# Mutating a nanobody against succinyl-CoA synthetase subunit alpha

The surface covered by this nanobody (VHH) was a largely hydrophobic patch of strands, flanked by helices, a loop and the N-terminal tail. It belonged to succinyl-CoA synthetase subunit alpha from the DPANN group, and the sequence used may be just one domain of that protein. All structures here were computed, and every statement about binding came from a predicted interface rather than an experiment.

Target sequence: MTINDSFKTYEFYANADLSKYAGQWVAIVDNKVVAHGKNVKKILKEAEKEAPKAIPFIAKVPLRDILLW

Starting nanobody: QVQLVESGGGLVQAGGSLRLSCAASGYISSIYYMGWYRQAPGKERELVAGITFDIGKTYYADSVKGRFTISRDNAKNTVYLQMNSLKPEDTAVYYCAARTFDRPFIYYWGQGTQVTVSS

Predicted structure:
Amino acid sequence: MTINDSFKTYEFYANADLSKYAGQWVAIVDNKVVAHGKNVKKILKEAEKEAPKAIPFIAKVPLRDILLW
Amino acid sequence: QVQLVESGGGLVQAGGSLRLSCAASGYISSIYYMGWYRQAPGKERELVAGITFDIGKTYYADSVKGRFTISRDNAKNTVYLQMNSLKPEDTAVYYCAARTFDRPFIYYWGQGTQVTVSS
């Protein structure tokens, strides 16, 4: 199965401190955030520039402190 | 939930051509990537070709470059794989896959379509 990079990428996403990207999209290649921002099209373009041979994983980082006051 | 349906597989002589189609339905608005993967008996499923939706970047395995072309219908969430100059080693079950924003890190898979290339 050629999905081993999907599982490794999930492990990176689940364990890394991505709080500085809260509320943003991240593009992940080789267990690294290679682009981030609020516009998915821009981060796909940035990821292509940074890692042109790899298909990036795209995920949104949740807001850290969603408080109901 | 995304459903993927492949079509276009079959038996073809070496040197021939086939065109595969994959139609996506369900919650398709979050699809950002679709691709074709293949699995031959006794082998692992491998990438053949892929395309990212917003920027249209295409990806190809080295073994198919110059012979296969992935394309997308802009009006639909349908991708095609044009397979030219087919070889016996291209014989496999071909699967369509999708990645979505709302369920990151998983692939949605179709049921596959058999491609057999005779010598």

Residues are numbered sequentially along each chain, not by an antibody scheme. At each step a script mutated the incumbent, meaning the best design so far, and the variant was compared with it. The starting nanobody was the first incumbent.

## 1. Tyr32 to Gly and Tyr59 to Met

In the binder's CDR1, Tyr32 packed against target Ile58 and hydrogen-bonded to its backbone. In CDR2, Tyr59 lay along the target's Lys53, Ala54 and Ile55. With both replaced, predicted affinity was far lower, and the pair was discarded. The variant had no reliable pose. Losing two aromatic rings probably removed much of the fit, although their separate effects could not be told apart.

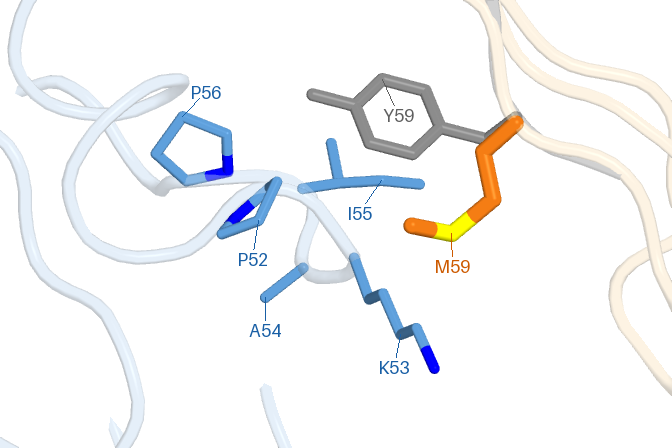
Tyr59 to Met, overlaid on the incumbent's pose beside target Pro52 to Pro56, with the old side chain gray, the new one orange and target residues blue. Dashes in these pictures mark polar contacts in a single prediction; a bond that most other predictions lack is treated as absent in the text.

## 2. Arg99 to His and Phe105 to Trp

Both mutations fell in CDR3. Arg99 hydrogen-bonded to the backbone of target Pro56 and rested on Phe57. Phe105 sat in a pocket of target Thr9, Tyr10, Tyr13, Ile28, Phe57 and Ala59, and its backbone bonded to Ser6. The variant scored far below the incumbent and could not be placed confidently. Trp may have overfilled the pocket, or His may have been too short to replace Arg.

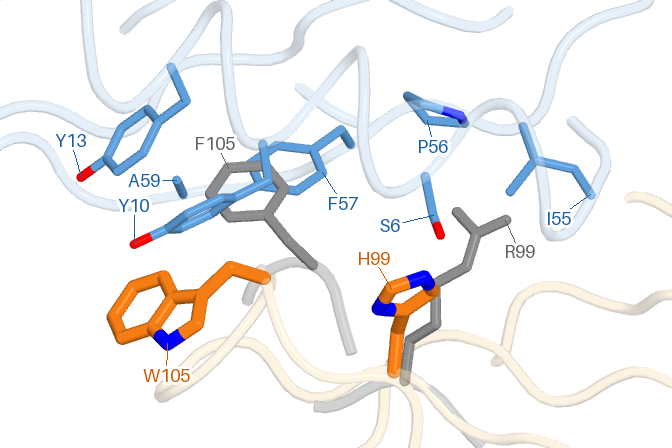
Arg99 to His and Phe105 to Trp, with target Tyr10, Tyr13, Pro56 and Phe57.

## 3. Arg99 to Trp and Phe101 to Ile

Binder Arg99, next to target Pro56 and Phe57, was changed along with Phe101, which covered target Trp25, Val40 and Ile58. Computed binding went down sharply, so the incumbent stayed. No trustworthy pose emerged to show which mutation was responsible, or whether both were.

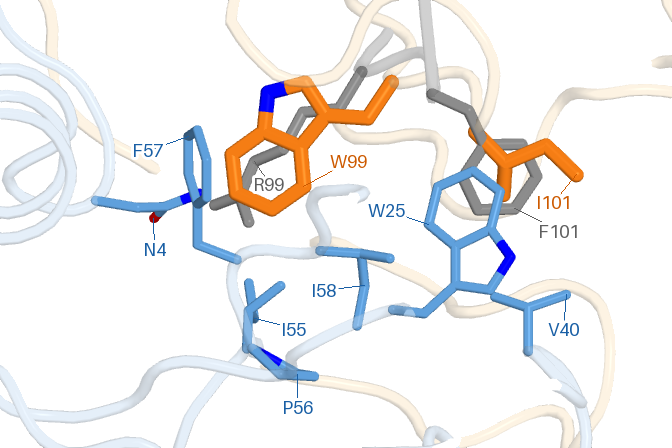
Arg99 to Trp and Phe101 to Ile, with target Trp25, Val40, Phe57 and Ile58.

## 4. Tyr59 to Ile and Tyr107 to His

Binder Tyr59 spanned the target loop from Lys53 to Ile55, while Tyr107 in CDR3 leaned on target Ser6. The result was a predicted loss, and neither mutation was kept. Ile59 reached only target Ile55, and His107 touched Phe57 instead of Ser6. Binder Leu47 and Thr52 picked up target Met1 and Ile55, respectively, but binder Lys57 lost its salt bridge to Glu48. The new packing apparently did not make up for what had gone.

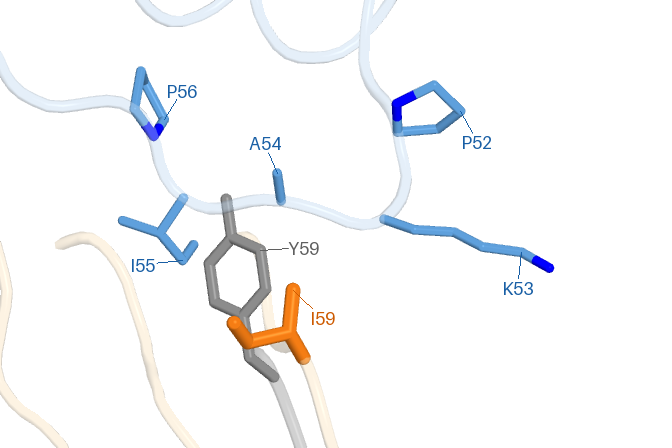
Tyr59 to Ile, with the target loop from Pro52 to Pro56.

## 5. Tyr59 to Ser

This step changed only binder Tyr59, the ring lying over target Lys53, Ala54 and Ile55. Predicted affinity decreased, and Tyr stayed. Ser retained only the contact with Ile55. In the framework, Arg45 gained packing on target Ile3, and Leu47 met Met1 through packing and a backbone hydrogen bond. The loss despite these additions suggested that covering the loop mattered more.

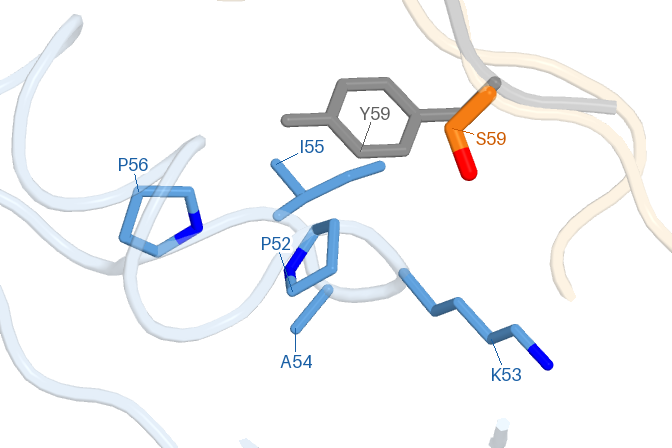
Tyr59 to Ser, beside target Lys53, Ala54 and Ile55.

## 6. Phe105 to Pro

Binder Phe105 filled the pocket around target Tyr10, Tyr13 and Phe57 and made a backbone hydrogen bond to Ser6. The Pro variant suffered a large predicted loss and was dropped, with no dependable pose. Proline is much smaller, restricts the backbone and has no amide hydrogen to donate, any of which could have unsettled CDR3.

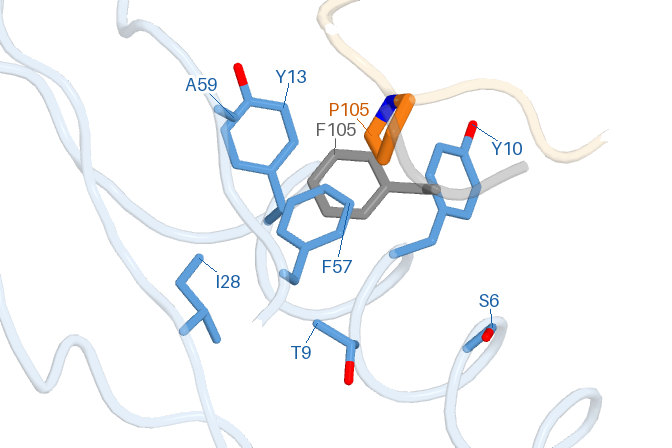
Phe105 to Pro, among target Ser6, Tyr10, Tyr13 and Phe57.

## 7. Ile55 to Ala and Phe105 to Leu

The binder's own Ile55, in CDR2, lay against Leu44, Lys45 and Glu48 on a target helix. It was shortened together with Phe105, the pocket residue. Predicted affinity fell far below that of the incumbent, which remained in place. The model found no convincing pose, plausibly because hydrophobic bulk had been taken from separate parts of the interface at once.

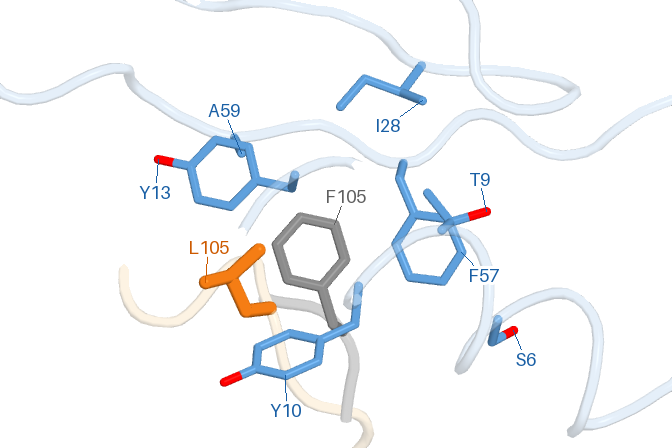
Phe105 to Leu, among target Tyr10, Tyr13, Ile28 and Ala59.

## 8. Tyr32 to Asn

Binder Tyr32 both packed on target Ile58 and bonded to its backbone. With Asn there, computed binding dropped steeply, and the mutation was rejected. The pose was uncertain. Asn can form hydrogen bonds, but it probably lacked the length to reach the strand and offered little packing surface.

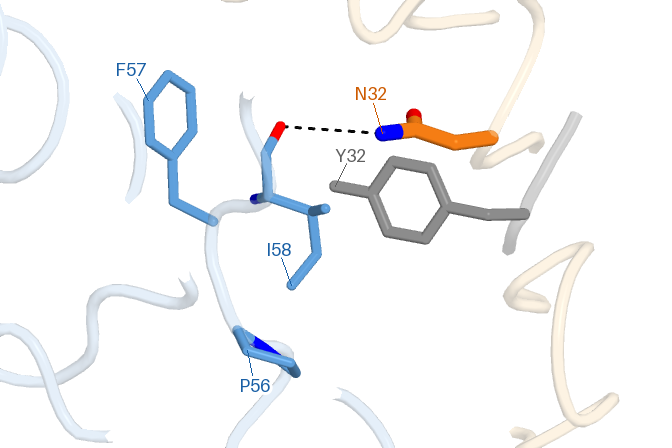
Tyr32 to Asn, near target Pro56, Phe57 and Ile58.

## 9. Tyr107 to Trp

Binder Tyr107 rested on Ser6, near the target's N-terminus. The Trp variant scored below the incumbent and was set aside. It gave no reliable pose, so contacts could not explain the result. Together with the His variant, it hinted that being aromatic was not enough here.

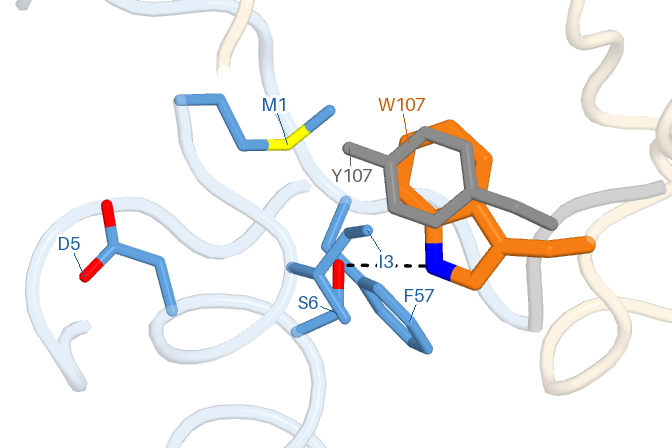
Tyr107 to Trp, near target Ile3, Asp5, Ser6 and Phe57.

## 10. Arg99 to Met and Ile106 to Ser

In CDR3, Arg99 engaged target Pro56 and Phe57, whereas Ile106 had no consistent contact with the target. Predicted affinity was much lower, and both original residues stayed. The complex could not be modelled confidently. Met may have been a poor substitute at the strand, or Ile106 may have supported the shape of CDR3.

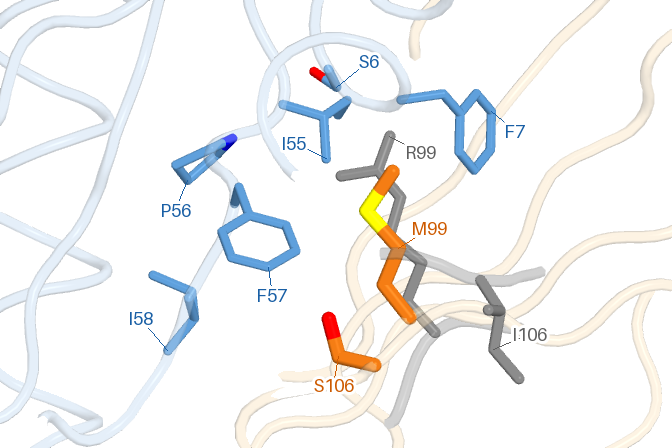
Arg99 to Met and Ile106 to Ser, with target Ser6, Phe7, Pro56 and Phe57.

## 11. Tyr32 to Ile

Here a branched hydrocarbon replaced binder Tyr32, the packing and hydrogen-bonding partner of target Ile58. A large predicted loss followed, leaving the incumbent unchanged. There was no credible pose to inspect, but hydrophobicity alone did not appear to satisfy this position.

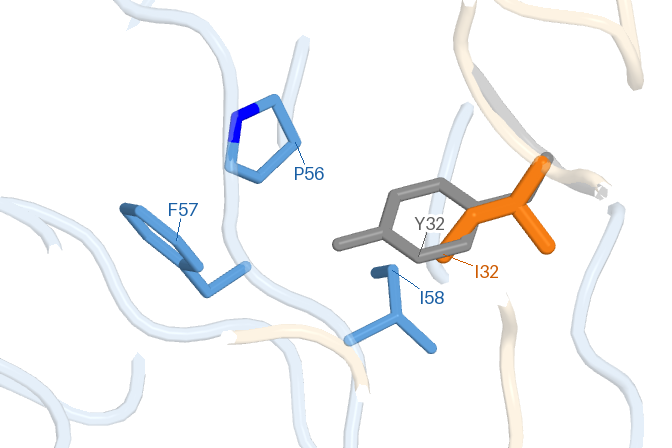
Tyr32 to Ile, overlaid on the incumbent's pose near target Pro56, Phe57 and Ile58.

## 12. Tyr32 to Phe

This mutation kept the ring of binder Tyr32, which lay on target Ile58, and removed only its hydroxyl. The variant scored far below the incumbent and was not retained. Its pose was again unresolved. Such a large effect from so small a change pointed to the hydroxyl's bond with the target backbone, a bond that Gly, Asn and Ile were also unlikely to reproduce.

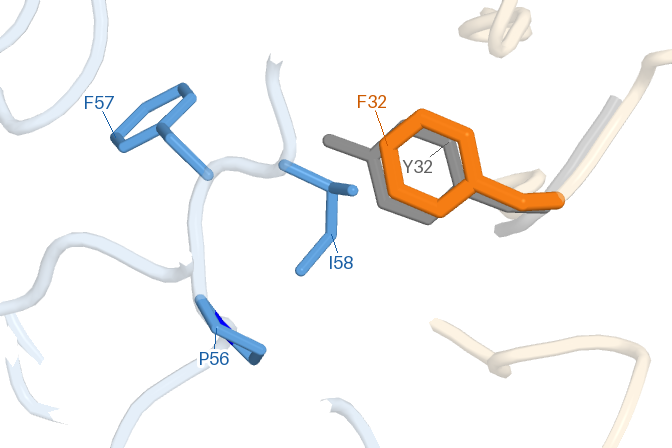
Tyr32 to Phe, beside target Pro56, Phe57 and Ile58.

## 13. Thr52 to Ile

Thr52, in the binder's CDR2, made no lasting contact with the target. With Ile in its place, predicted affinity increased, and the variant became the incumbent. Ile52 packed against target Leu44, while binder Asp54 lost touch with Lys41. Ile keeps the branched shape of Thr but is longer and nonpolar, which probably let it close a gap beside the helix.

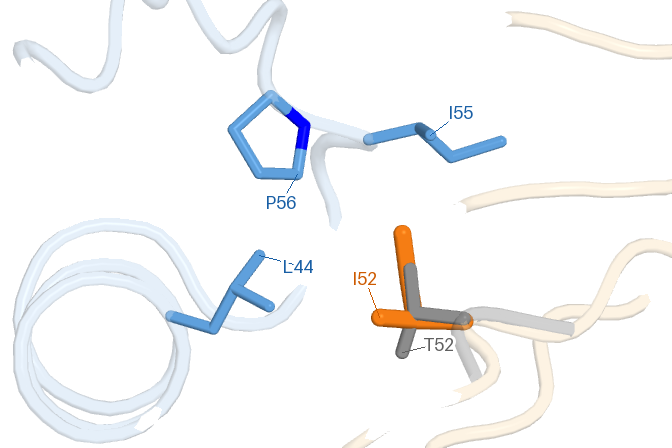
Thr52 to Ile, with target Leu44, Ile55 and Pro56.

## 14. Arg99 to Trp

In the Ile52 incumbent, Arg99 hydrogen-bonded to the backbone of target Ile55 and Pro56 and packed on Ile55 and Phe57. Computed binding went up with Trp, which was carried forward. The indole gave up those hydrogen bonds, kept the packing and reached target Asn4. Binder Tyr37 also gained target Ile3, while binder Asp54 drew away from Leu44.

A broad ring seemed to suit this mostly nonpolar spot better than a charged group. The same mutation had been part of the loss in step 3, so either Ile101 or the absence of Ile52 probably accounted for that result.

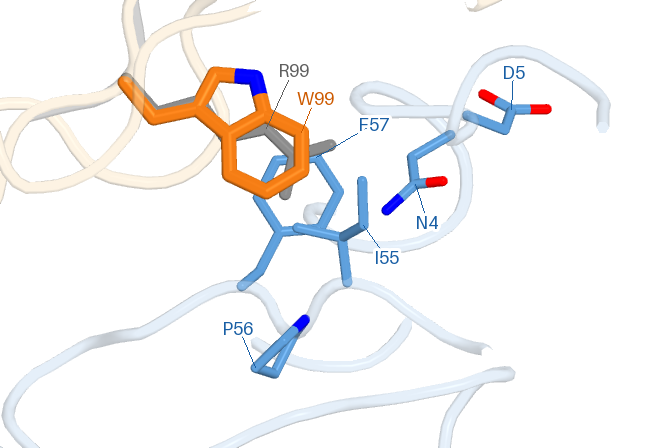
Arg99 to Trp, with target Asn4, Ile55, Pro56 and Phe57.

## 15. Trp99 to Phe

Binder Trp99 stretched across target Asn4, Ile55 and Phe57. Predicted affinity was lower with Phe, so Trp remained. The smaller ring still met Ile55 and Phe57 but no longer reached Asn4, although binder Leu47 gained contact with target Ile55. The indole's extra reach was the likely advantage, consistent with the earlier losses of variants carrying His or Met.

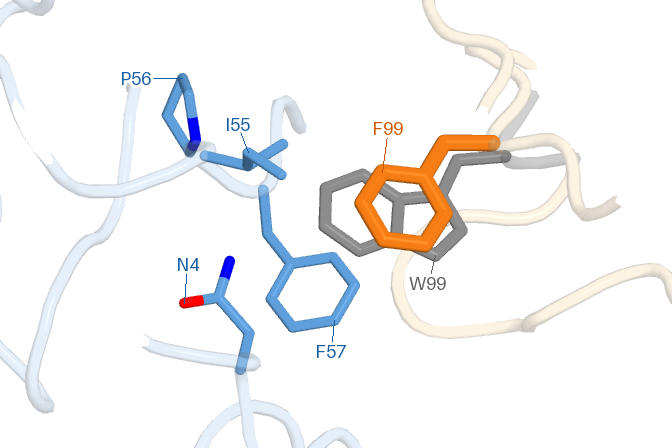
Trp99 to Phe, with target Asn4, Ile55 and Phe57.

## 16. Phe105 to Leu

This time binder Phe105 was changed alone, in its pocket of target Thr9, Tyr10, Tyr13, Ile28, Phe57 and Ala59. Predicted affinity decreased greatly, and Phe was retained. Leu kept most of these neighbors but lost Ile28 and Ala59, suggesting that it left the strand side of the pocket unfilled. Variants with Pro and Trp had also lost heavily, as expected of a site matched to a phenyl ring.

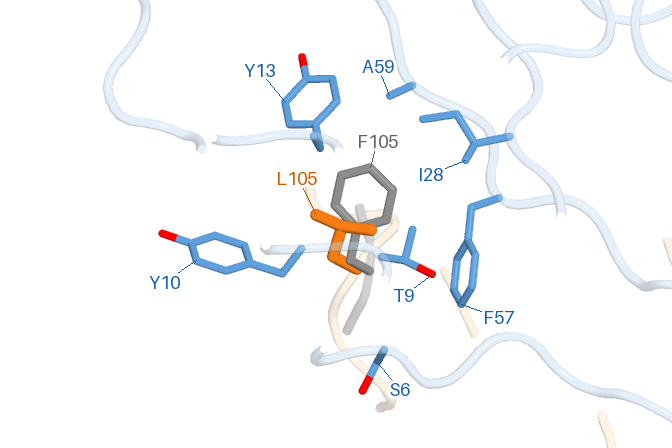
Phe105 to Leu, with target Tyr10, Tyr13, Ile28, Phe57 and Ala59.

## 17. Tyr59 to Gln

Binder Tyr59 still covered target Lys53, Ala54 and Ile55. Replacing it with Gln brought a large predicted loss, and the incumbent stood. No pose could be assigned with confidence. Like Met, Ile and Ser, Gln lacks a broad, flat face, which was probably what this loop required.

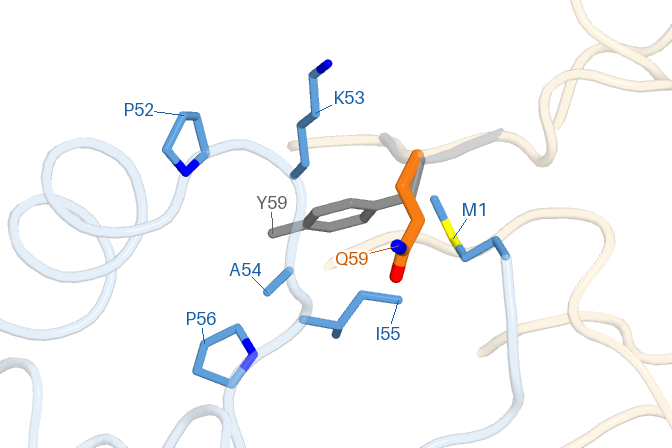
Tyr59 to Gln, overlaid on the incumbent's pose beside target Met1 and Pro52 to Pro56.

## 18. Asp54 to Leu and Phe101 to Leu

By now binder Asp54 only grazed target Lys41 and Leu44, while Phe101 sat on Trp25, Val40 and Ile58. The double mutant scored above the incumbent and replaced it. Leu54 packed against target Val40, Lys41 and Leu44, and Leu101 kept the same partners as Phe. The added contacts suggested a benefit from trading a loosely engaged carboxylate for a hydrophobic group, but neither mutation was tested alone.

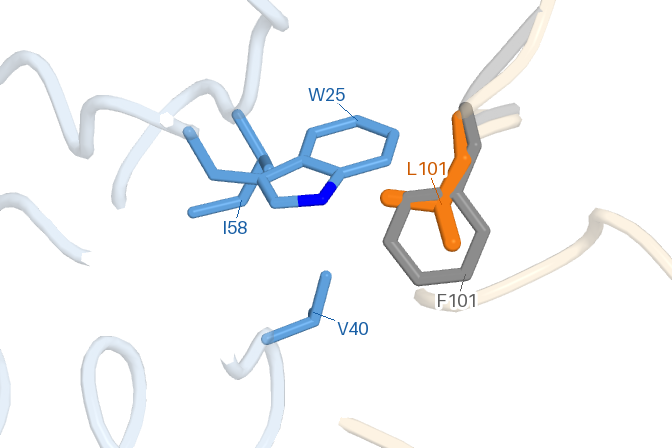
Phe101 to Leu, with target Trp25, Val40 and Ile58.

## The final design

The best design overall carried Thr52 to Ile, Asp54 to Leu, Arg99 to Trp and Phe101 to Leu. Its predicted affinity was far higher than that of the starting nanobody, and its interface was modelled with confidence.

Final nanobody: QVQLVESGGGLVQAGGSLRLSCAASGYISSIYYMGWYRQAPGKERELVAGIIFLIGKTYYADSVKGRFTISRDNAKNTVYLQMNSLKPEDTAVYYCAAWTLDRPFIYYWGQGTQVTVSS

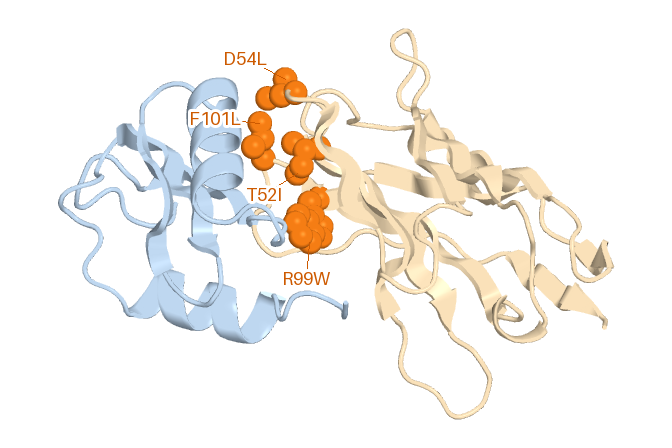
The final complex, with the target pale blue, the binder pale orange and the side chains that differ from the start as orange spheres.

## What the predictions favored

The predictions favored keeping three aromatic anchors on the binder. Phe105 filled the pocket from target Tyr10 and Tyr13 across to Ile28 and Ala59. Tyr32 bonded to the backbone of target Ile58 and, in the final model, Pro56. Tyr59 covered the target loop from Lys53 to Ile55 and, in that model, bonded to the backbone of Ala54.

Around these anchors, well-fitted hydrophobic side chains were preferred. Binder Ile52, Leu54 and Ile55 lined the helix around target Leu44, Trp99 spanned target Asn4, Ile55 and Phe57, and Leu101 covered target Trp25, Val40 and Ile58. Binder Tyr107 and the framework held the target's N-terminal region. Binder Lys57 formed a salt bridge with target Glu48, though it was never mutated to test its worth.

The changes to avoid, according to the predictions, were removing the hydroxyl of Tyr32, replacing Tyr59 with a nonaromatic residue, resizing Phe105, shrinking Trp99 and swapping Tyr107 for another ring. The predicted gains came from extending nonpolar contact while those anchors stayed in place.